# An antibody Fv against a DUF2508 domain-containing protein

The target is a DUF2508 domain-containing protein.

Target sequence: MFFRKRGKLRKEESDRLLRSIESMKERLDNEKHYVSHSVDPSDDVLARMRATESAYTFLLREARTQKMRQNKLVR

Starting Fv, numbered sequentially along the heavy (H:) and light (L:) chains: VH: QVQLVQSGAEVKKPGSSVKVSCKASGGSFKYLVFSWVRQAPGQGLEYLGEVIPSYDFTNYNKKFKGRVTITADKSTSTAYMELSSLRSEDTAVYYCARDEIFKGPDEPDDLYWGQGTMVTVSS VL: DVVMTQSPLSLPVTLGQPASISCRSSQSLEEKYGNIYLNWFQQRPGQSPRRLIYKLSNRASGVPDRFSGSGSGTDFTLKISRVEAEDVGVYYCMQDQYEPYTFGQGTKLEIK

Computed backbone of the complex, before any changes:
């Protein structure tokens, strides 16, 4: 019982982590696209992009360390 | 069948750079992780870093930060490791290994290795 | 960095007998869900490394069941219940919980 419950909680946490990674990737891609098509992006825009990239990098390191599994087959 | 094929052996002079390639074939490429490990002659294994091409993510062993650059080309499923400012101590076999950052629910957690690339740094 | 220390460094074994290799980490490898990210690799002479065990005790695909991993906290063991000629090589423990990932110094298994 205990191991099955821990396994379910870890799987749910893994799915949330994957969703967060993909959300952050989309946000980062959008911010990079805006910056690459701007003549002179503001310091606030660049700072936001760097913050998004830092959060994204953090989430990827968590997924890599934890050897995450997901419910859907994405290959 | 997943396979990794590395570029051929290289002989380099101190102070120069080397770039080793690792091409993956078979399997899925979306969540690929390419890792680099080296082994000096008669010595153990040492982790250099990794790249996740689909996410433009790299991670380096800080011992090699500033000298190692790891890149990838998603279109060819190829990772590259470049080591600069070569020294005789960098003489080693360089291995790439393939993993995935996310796996399917029933997918085995297997790690695949390239054949190794001997890099010799000599005067 | 997490230091991984193996013993013995050289392990002569009689064919058909058991073998045991120890690995100690400089800090606990347990994570918040109770997993232990400790791996064992085999490197046969002239070959690339091959993962035998991942996440403490899980055998990789195609690894015979005579190989088993165990341990807790900072102390880990690889056991071979009956050594075969094909088991000759160097064995490495490796942790992939903390960056940078680190290997033990290796244990050379030989048939005596």
């Amino acid at each position: 019982m205990f191991f099955r419950k821990r396994g379910k909680l870890r799987k749910e946490e893994s799915d949330r982590l994957l969703r967060s990674i993909e959300s952050m990737k989309e946000r980062l891609d959008n911010e990079k696209h805006y910056v690459s098509h701007s003549v002179d992006p503001s310091d606030d825009v660049l700072a936001r992009m760097r913050a998004t990239e830092s959060a994204y990098t953090f989430l990827l390191r968590e997924a890599r360390t934890q050897k995450m599994r997901q419910n859907k087959l994405v290959r | 069948q997943v396979q990794l094929v590395q570029s051929g052996a290289e002989v380099k002079k101190p102070g120069s750079s080397v770039k080793v390639s690792c091409k993956a074939s078979g399997g899925s490429f979306k969540y690929l992780v390419f890792s680099w490990v080296r082994q000096a002659p008669g010595q153990g294994l040492e982790y250099l870093g990794e790249v996740i091409p689909s996410y433009d993510f790299t991670n380096y062993n800080k011992k090699f930060k500033g000298r190692v650059t790891i890149t990838a080309d998603k279109s060819t499923s190829t990772a590259y490791m470049e080591l600069s400012s070569l020294r005789s101590e960098d003489t080693a076999v360089y291995y790439c290994a393939r993993d995935e950052i996310f796996k399917g629910p029933d997918e085995p957690d297997d790690l695949y290795w390239g054949q190794g690339t001997m890099v010799t740094v000599s005067s | 960095d997490v230091v991984m220390t193996q013993s013995p460094l050289s392990l002569p074994v009689t064919l058909g007998q058991p073998a045991s290799i120890s690995c100690r980490s400089s800090q606990s490898l347990e994570e918040k869900y109770g997993n232990i990210y400790l791996n064992w690799f085999q490197q046969r002479p002239g070959q690339s490394p091959r993962r035998l065990i991942y996440k403490l005790s899980n055998r990789a695909s195609g690894v015979p069941d005579r190989f088993s991993g165990s341990g807790s906290g900072t102390d880990f063991t690889l056991k071979i219940s009956r050594v075969e000629a094909e088991d000759v090589g160097v064995y490495y423990c490796m942790q992939d919980q903390y960056e940078p990932y680190t290997f033990g110094q290796g244990t050379k298994l030989e048939i005596k």

All structures and binding outcomes here are computed predictions, and none has been tested by experiment.

## The heavy chain around target Arg64 and the C-terminal tail

The first design, H:E100P, is predicted to bind more weakly than the start. In CDR-H3, H:Glu100 has no steady target contact, yet with proline there the complex cannot be modelled with confidence. Proline restricts the backbone, so it may disturb the neighbours H:Asp99 and H:Ile101, which both engage target Arg64.

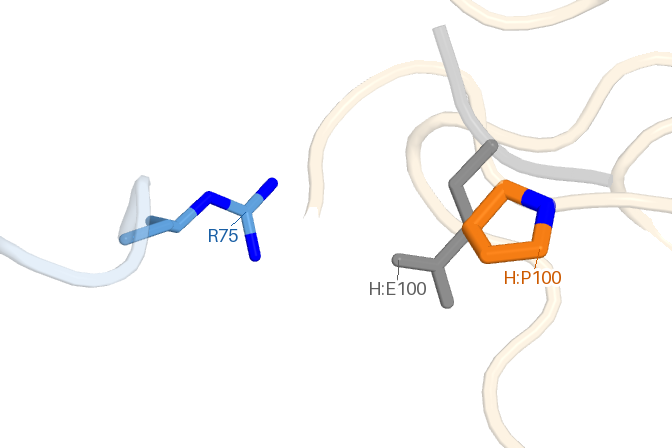
H:E100P near target Arg75, with the old side chain in gray, the new one in orange and the target in blue. Only one of the repeated predictions is pictured each time, with dashes for its possible hydrogen bonds; some don't hold up in repeat predictions, and the text doesn't count them.

H:V33Q also gives a poorer predicted binder. The CDR-H1 valine rests against target Arg64, whose charge is met by H:Glu50 and H:Asp99. The glutamine variant has no reliable placement; a longer, polar side chain plausibly crowds these salt bridges.

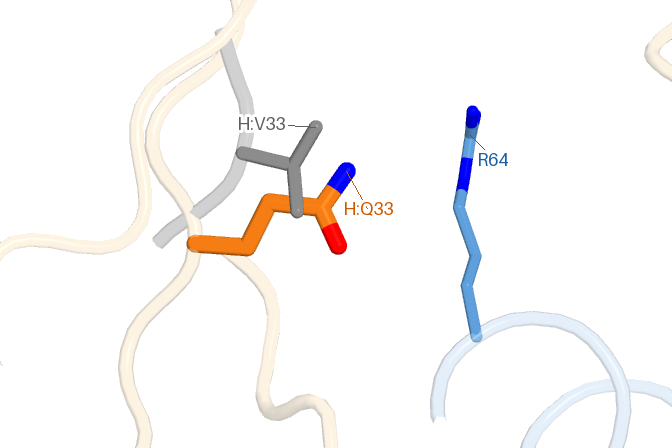
H:V33Q beside target Arg64.

With H:Y31I, the modelled interaction gets weaker. H:Tyr31, also in CDR-H1, lies against Gln70 and Val74 in the target's C-terminal tail. The variant's binding mode is uncertain, but a β-branched isoleucine may be a poor substitute for a flat ring there.

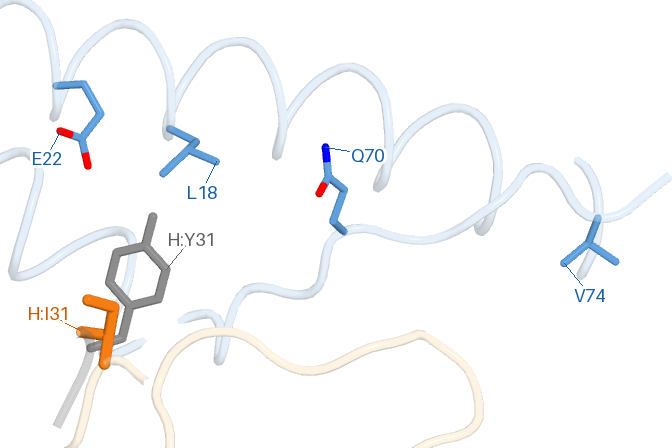
H:Y31I with target Leu18, Glu22, Gln70 and Val74.

Combining H:V33T, H:I101L and L:D96A has a negative predicted effect. Originally H:Val33 and H:Ile101 both touch target Arg64, the isoleucine also covers target Ala63, and L:Asp96 in CDR-L3 pairs with target Lys67. No dependable complex emerges, and altered packing cannot be separated from the loss of charge.

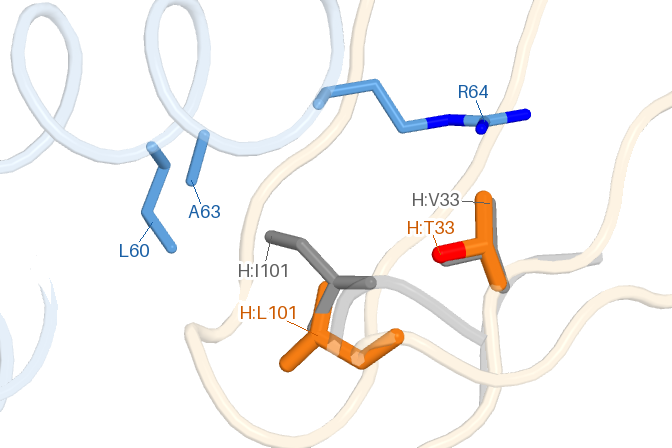
H:I101L and H:V33T laid onto the earlier pose, with target Leu60, Ala63 and Arg64.

The H:K30F design is predicted to bind more weakly. H:Lys30 in CDR-H1 only grazes target Glu22 and Arg75, and the variant cannot be placed reliably, so contacts explain little. A phenyl ring may simply be unsuited to this charged edge.

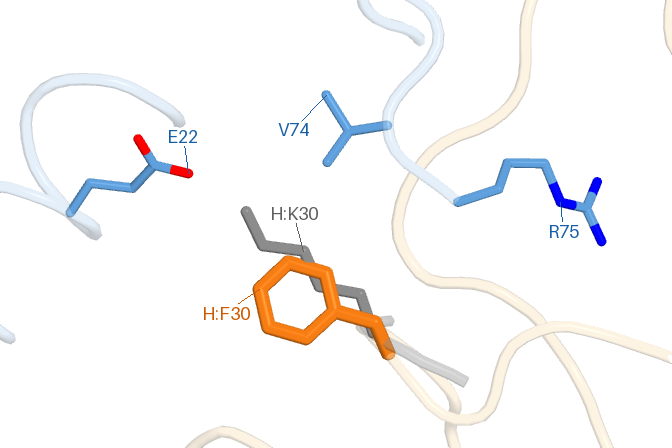
H:K30F laid onto the earlier pose, with target Glu22, Val74 and Arg75.

Together, H:Y31N, H:S54Q and H:P105N leave predicted binding about the same. Neither asparagine makes steady contact, so H:Tyr31's packing on target Gln70 and Val74 disappears, as does H:Pro105's on target Leu73. L:Tyr37 also stops packing against target Gln66, while H:Gln54 brushes target Lys25 as the serine did. The tail packing seems dispensable in this combination, so losing the ring cannot by itself explain H:Y31I. The start remains the running best.

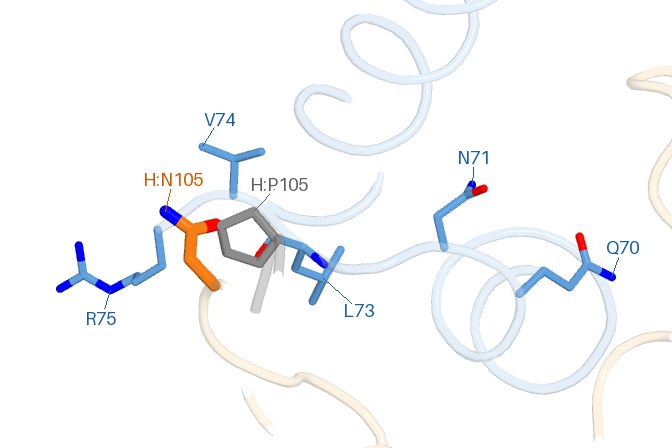
H:P105N with target Gln70, Asn71, Leu73, Val74 and Arg75.

## The target helices and the loops facing them

A design with H:F57N, H:N59H and L:D96S is a poorer predicted binder. In CDR-H2, H:Phe57 spreads over target Thr57, Leu60 and Arg61, and H:Asn59 just reaches that arginine. The substitutions remove both this aromatic surface and the light-chain charge facing target Lys67. Either could matter, and there is no trustworthy new structure to decide between them.

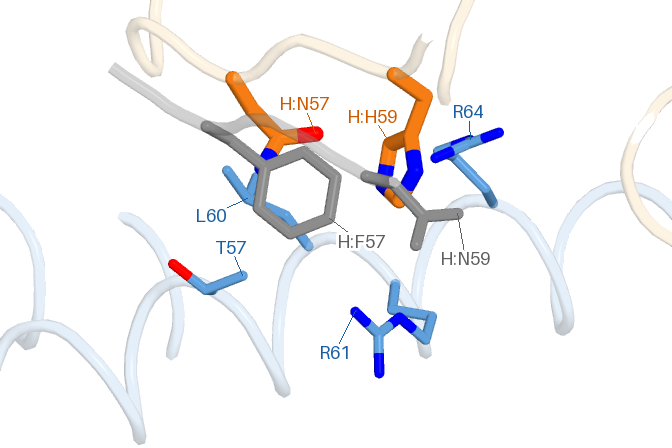
H:F57N and H:N59H with target Thr57, Leu60, Arg61 and Arg64.

H:D99Y alone weakens the modelled interaction. The aspartate forms a salt bridge from CDR-H3 to target Arg64, which a bulky, neutral tyrosine cannot reproduce. The variant finds no clear binding mode, probably through lost charge, crowding or both.

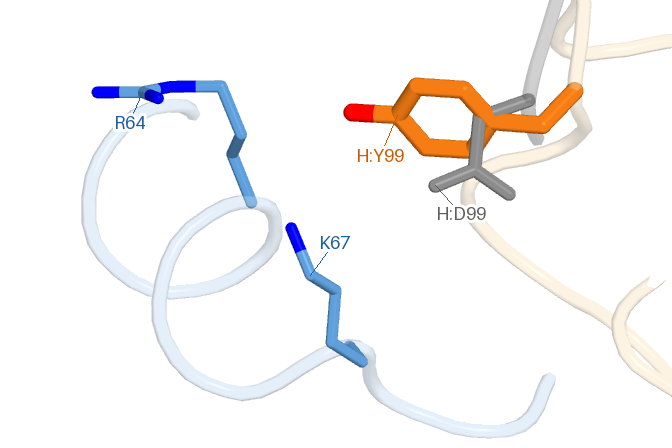
H:D99Y with target Arg64 and Lys67.

For H:F57Y, H:F102L and H:E107D together, the predicted effect is neutral. H:Tyr57 keeps target Thr57 and Leu60 but lets go of Arg61. In CDR-H3, H:Phe102 had reached target Leu18, Ile21, Ala63, Met68 and Gln70; the smaller leucine retains Leu18 and Met68 and adds Arg69. H:Asp107 preserves a hydrogen bond to target Arg69, understandably, since it comes from the binder's backbone. At target Lys67, packing by L:Tyr54 appears and the L:Asp96 salt bridge goes. These conservative substitutions are tolerated but not carried forward.

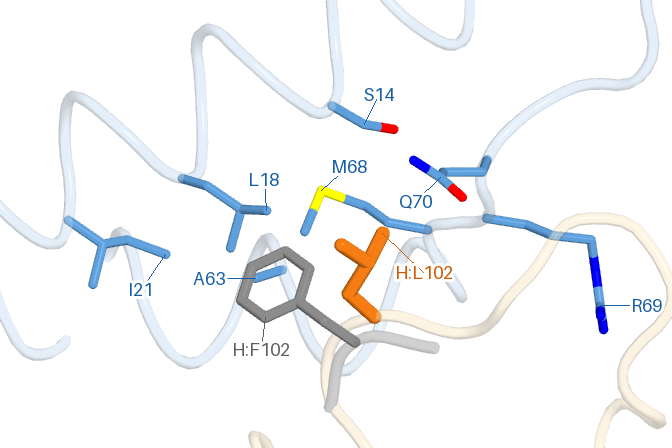
H:F102L among target Ser14, Leu18, Ile21, Ala63, Met68, Arg69 and Gln70.

The next design, carrying H:Y55L, H:G104F and H:E107D, is predicted to bind more weakly. H:Tyr55 in CDR-H2 spans target Ile21, Lys25, Tyr56 and Leu60, and its backbone bonds to that Tyr56. The backbones of H:Gly104 and H:Glu107 hold target Arg69. The new contacts are unresolved, but since H:E107D was just tolerated, suspicion falls on the lost tyrosine ring or on bulk replacing a flexible glycine.

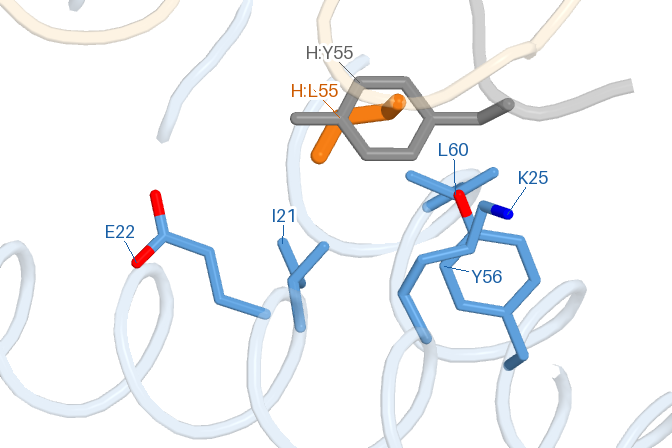
H:Y55L with target Ile21, Glu22, Lys25, Tyr56 and Leu60.

The predicted effect of H:V33D, H:D99Y and L:Y37D is negative. L:Tyr37 in CDR-L1 had hydrogen-bonded to target Arg10 and the Gln66 backbone while lying against Gln66 and Lys67, and both heavy-chain positions had engaged target Arg64. No convincing complex forms, despite new acids near basic target residues. H:D99Y was unfavourable alone, so the aspartates cannot be judged separately.

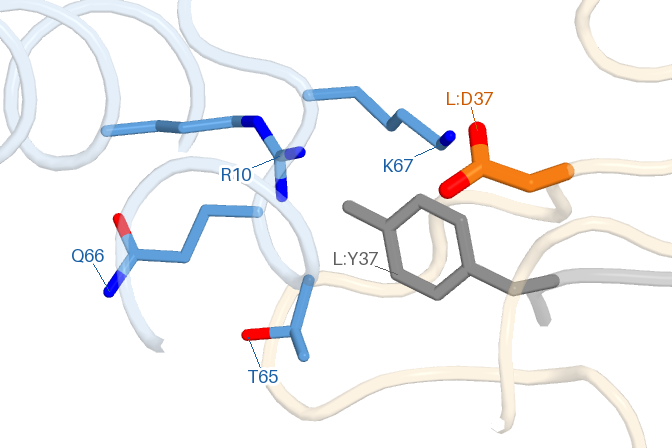
L:Y37D with target Arg10, Thr65, Gln66 and Lys67.

With H:S35Y, H:F102I and L:E31L, the modelled interaction again gets weaker. H:Ser35 sits at the fringe of target Arg64, where tyrosine may not fit. Isoleucine reshapes the side chain facing the hydrophobic patch around target Leu18 and Met68, and leucine cannot keep L:Glu31's salt bridge to target Arg10. Without a reliable placement, each remains a possible cause.

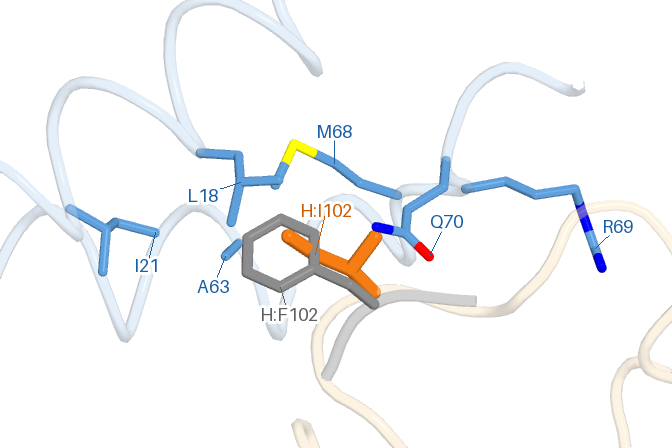
H:F102I with target Leu18, Ile21, Ala63, Met68, Arg69 and Gln70.

H:K30S, H:Y55L and H:F102L make a poorer predicted binder, leaving the start as the running best. H:Lys30 had only marginal contacts, but the two rings both covered target Ile21 and nearby hydrophobic surface. The variant's geometry is uncertain. H:F102L was tolerated earlier whereas both designs containing H:Y55L fell back, which implicates the tyrosine without isolating it.

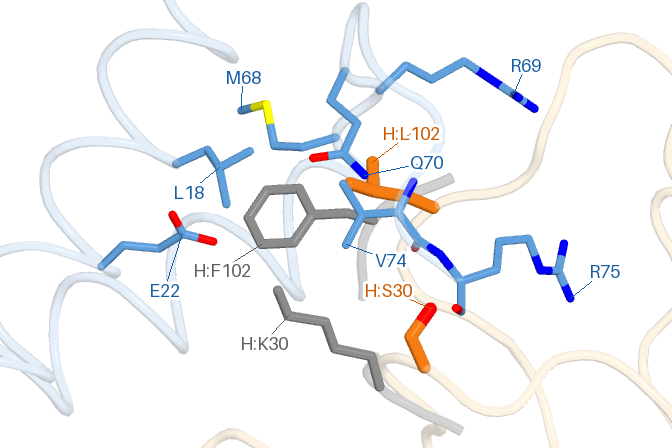
H:F102L and H:K30S laid onto the earlier pose, with target residues including Leu18, Glu22, Met68 and Arg75.

## The CDR-H3 tip and neighbouring heavy-chain contacts

The single substitution H:K103L is predicted to bind far more tightly and becomes the running best. H:Lys103 had lain against target Arg69, with backbone-to-backbone hydrogen bonds to target Met68 and Gln70; leucine keeps the bond to Gln70. Elsewhere, H:Tyr31 gains packing on target Leu73 and a hydrogen bond to the Val74 backbone, and H:Asn59 bonds to target Arg61, although H:Phe102 loses target Ile21. The tail is rich in lysine and arginine, so removing a positive charge beside it probably relieves repulsion.

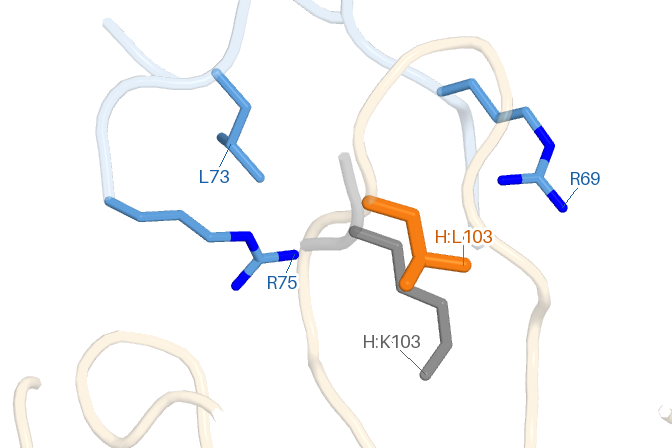
H:K103L with target Arg69, Leu73 and Arg75.

Adding H:Y31F, H:F57K and L:Q97L gives a better predicted binder still, and all three join the running best. H:Tyr31 had touched target Leu73 and Arg75 and bonded to the Val74 backbone; phenylalanine instead settles against target Leu18 and Val74, a reasonable match for a nonpolar ring. H:Lys57 keeps target Thr57 and Leu60, presumably through its aliphatic stem, but loses Arg61. L:Leu97, like the glutamine before it, only skims target Thr65.

Around them, H:Lys30 gains a salt bridge to target Glu22, H:Asp99 packs against target Arg64, and H:Phe102 trades target Leu73 for Leu17. The hydrogen bonds from H:Asn59 to target Arg61 and from L:Tyr37 to the target Gln66 backbone are lost. No single substitution can be credited.

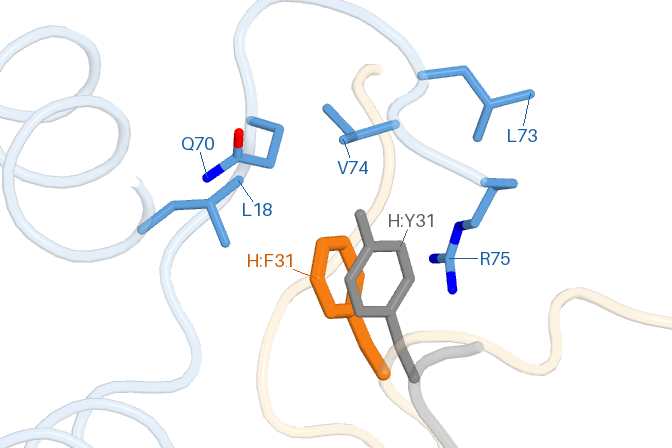
H:Y31F with target Leu18, Gln70, Leu73, Val74 and Arg75.

On this background, H:S54N makes the modelled interaction far weaker and is dropped. The CDR-H2 serine lightly touches target Lys25, whereas the asparagine grazes target Lys67 in a shifted complex, and L:Lys32 loses a salt bridge to target Glu62. Such slight local contacts do not explain the large effect. Size alone is doubtful too, since glutamine was tolerated here in an earlier combination.

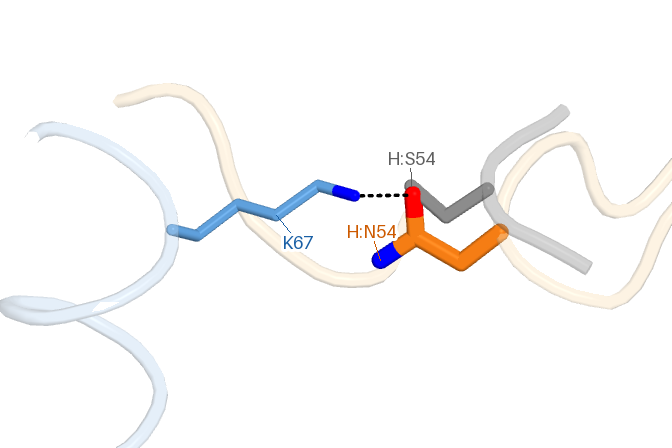
H:S54N near target Lys67, with the old binder laid onto the new pose.

H:I101L, now tested alone, is predicted to bind far more weakly than the running best. Isoleucine sits against target Ala63 and Arg64, while leucine makes no steady contact and the Fv docks differently. The two are isomers, so this site appears to depend on side-chain shape beyond hydrophobicity.

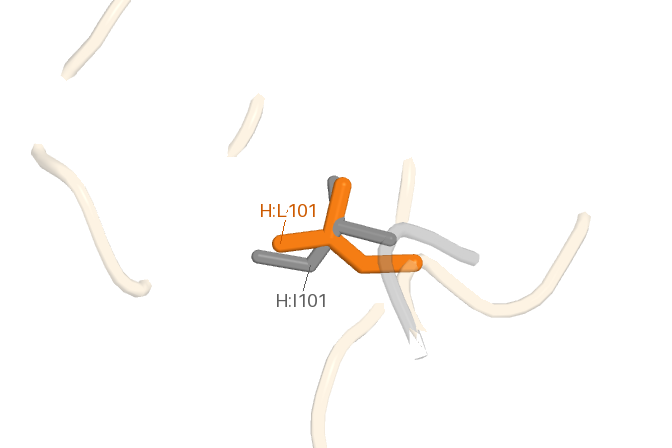
H:I101L with the old binder laid onto the new pose and no target residue close enough to draw.

## The interface as a whole

The best design overall carries H:Y31F, H:F57K, H:K103L and L:Q97L. It is predicted to bind far more tightly than the start, with moderate confidence in the modelled interface.

Final sequence: VH: QVQLVQSGAEVKKPGSSVKVSCKASGGSFKFLVFSWVRQAPGQGLEYLGEVIPSYDKTNYNKKFKGRVTITADKSTSTAYMELSSLRSEDTAVYYCARDEIFLGPDEPDDLYWGQGTMVTVSS VL: DVVMTQSPLSLPVTLGQPASISCRSSQSLEEKYGNIYLNWFQQRPGQSPRRLIYKLSNRASGVPDRFSGSGSGTDFTLKISRVEAEDVGVYYCMQDLYEPYTFGQGTKLEIK

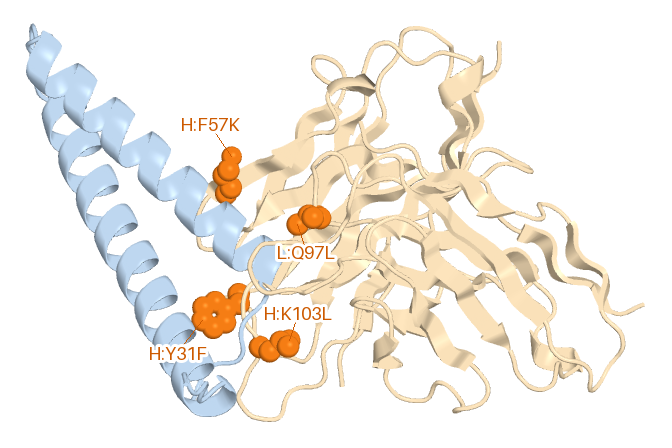
The final complex, with the target in pale blue, the binder in pale orange and side chains that differ from the start as orange spheres.

The predictions favour an interface carried mainly by the heavy chain. Target Arg64 is best met by the acids H:Glu50 and H:Asp99, flanked by β-branched H:Val33 and H:Ile101. The hydrophobic surface of the target helices suits rings at H:Tyr55, H:Phe102 and H:Phe31, although leucine at H:102 and asparagine at H:31 were tolerated in combinations. Position H:57 appears to want a side chain long enough to cover target Thr57 and Leu60.

Along the basic tail, the predictions favour an uncharged leucine at H:103, backbone hydrogen bonds from CDR-H3, and nearby acids: in the final model H:Glu100 and H:Glu107 pair with target Arg75, and H:Asp109 with target Lys67. They argue against lysine at H:103, proline at H:100, phenylalanine at H:30, isoleucine at H:31 and asparagine at H:54, and against changing charge or shape around target Arg64, even by as little as H:I101L.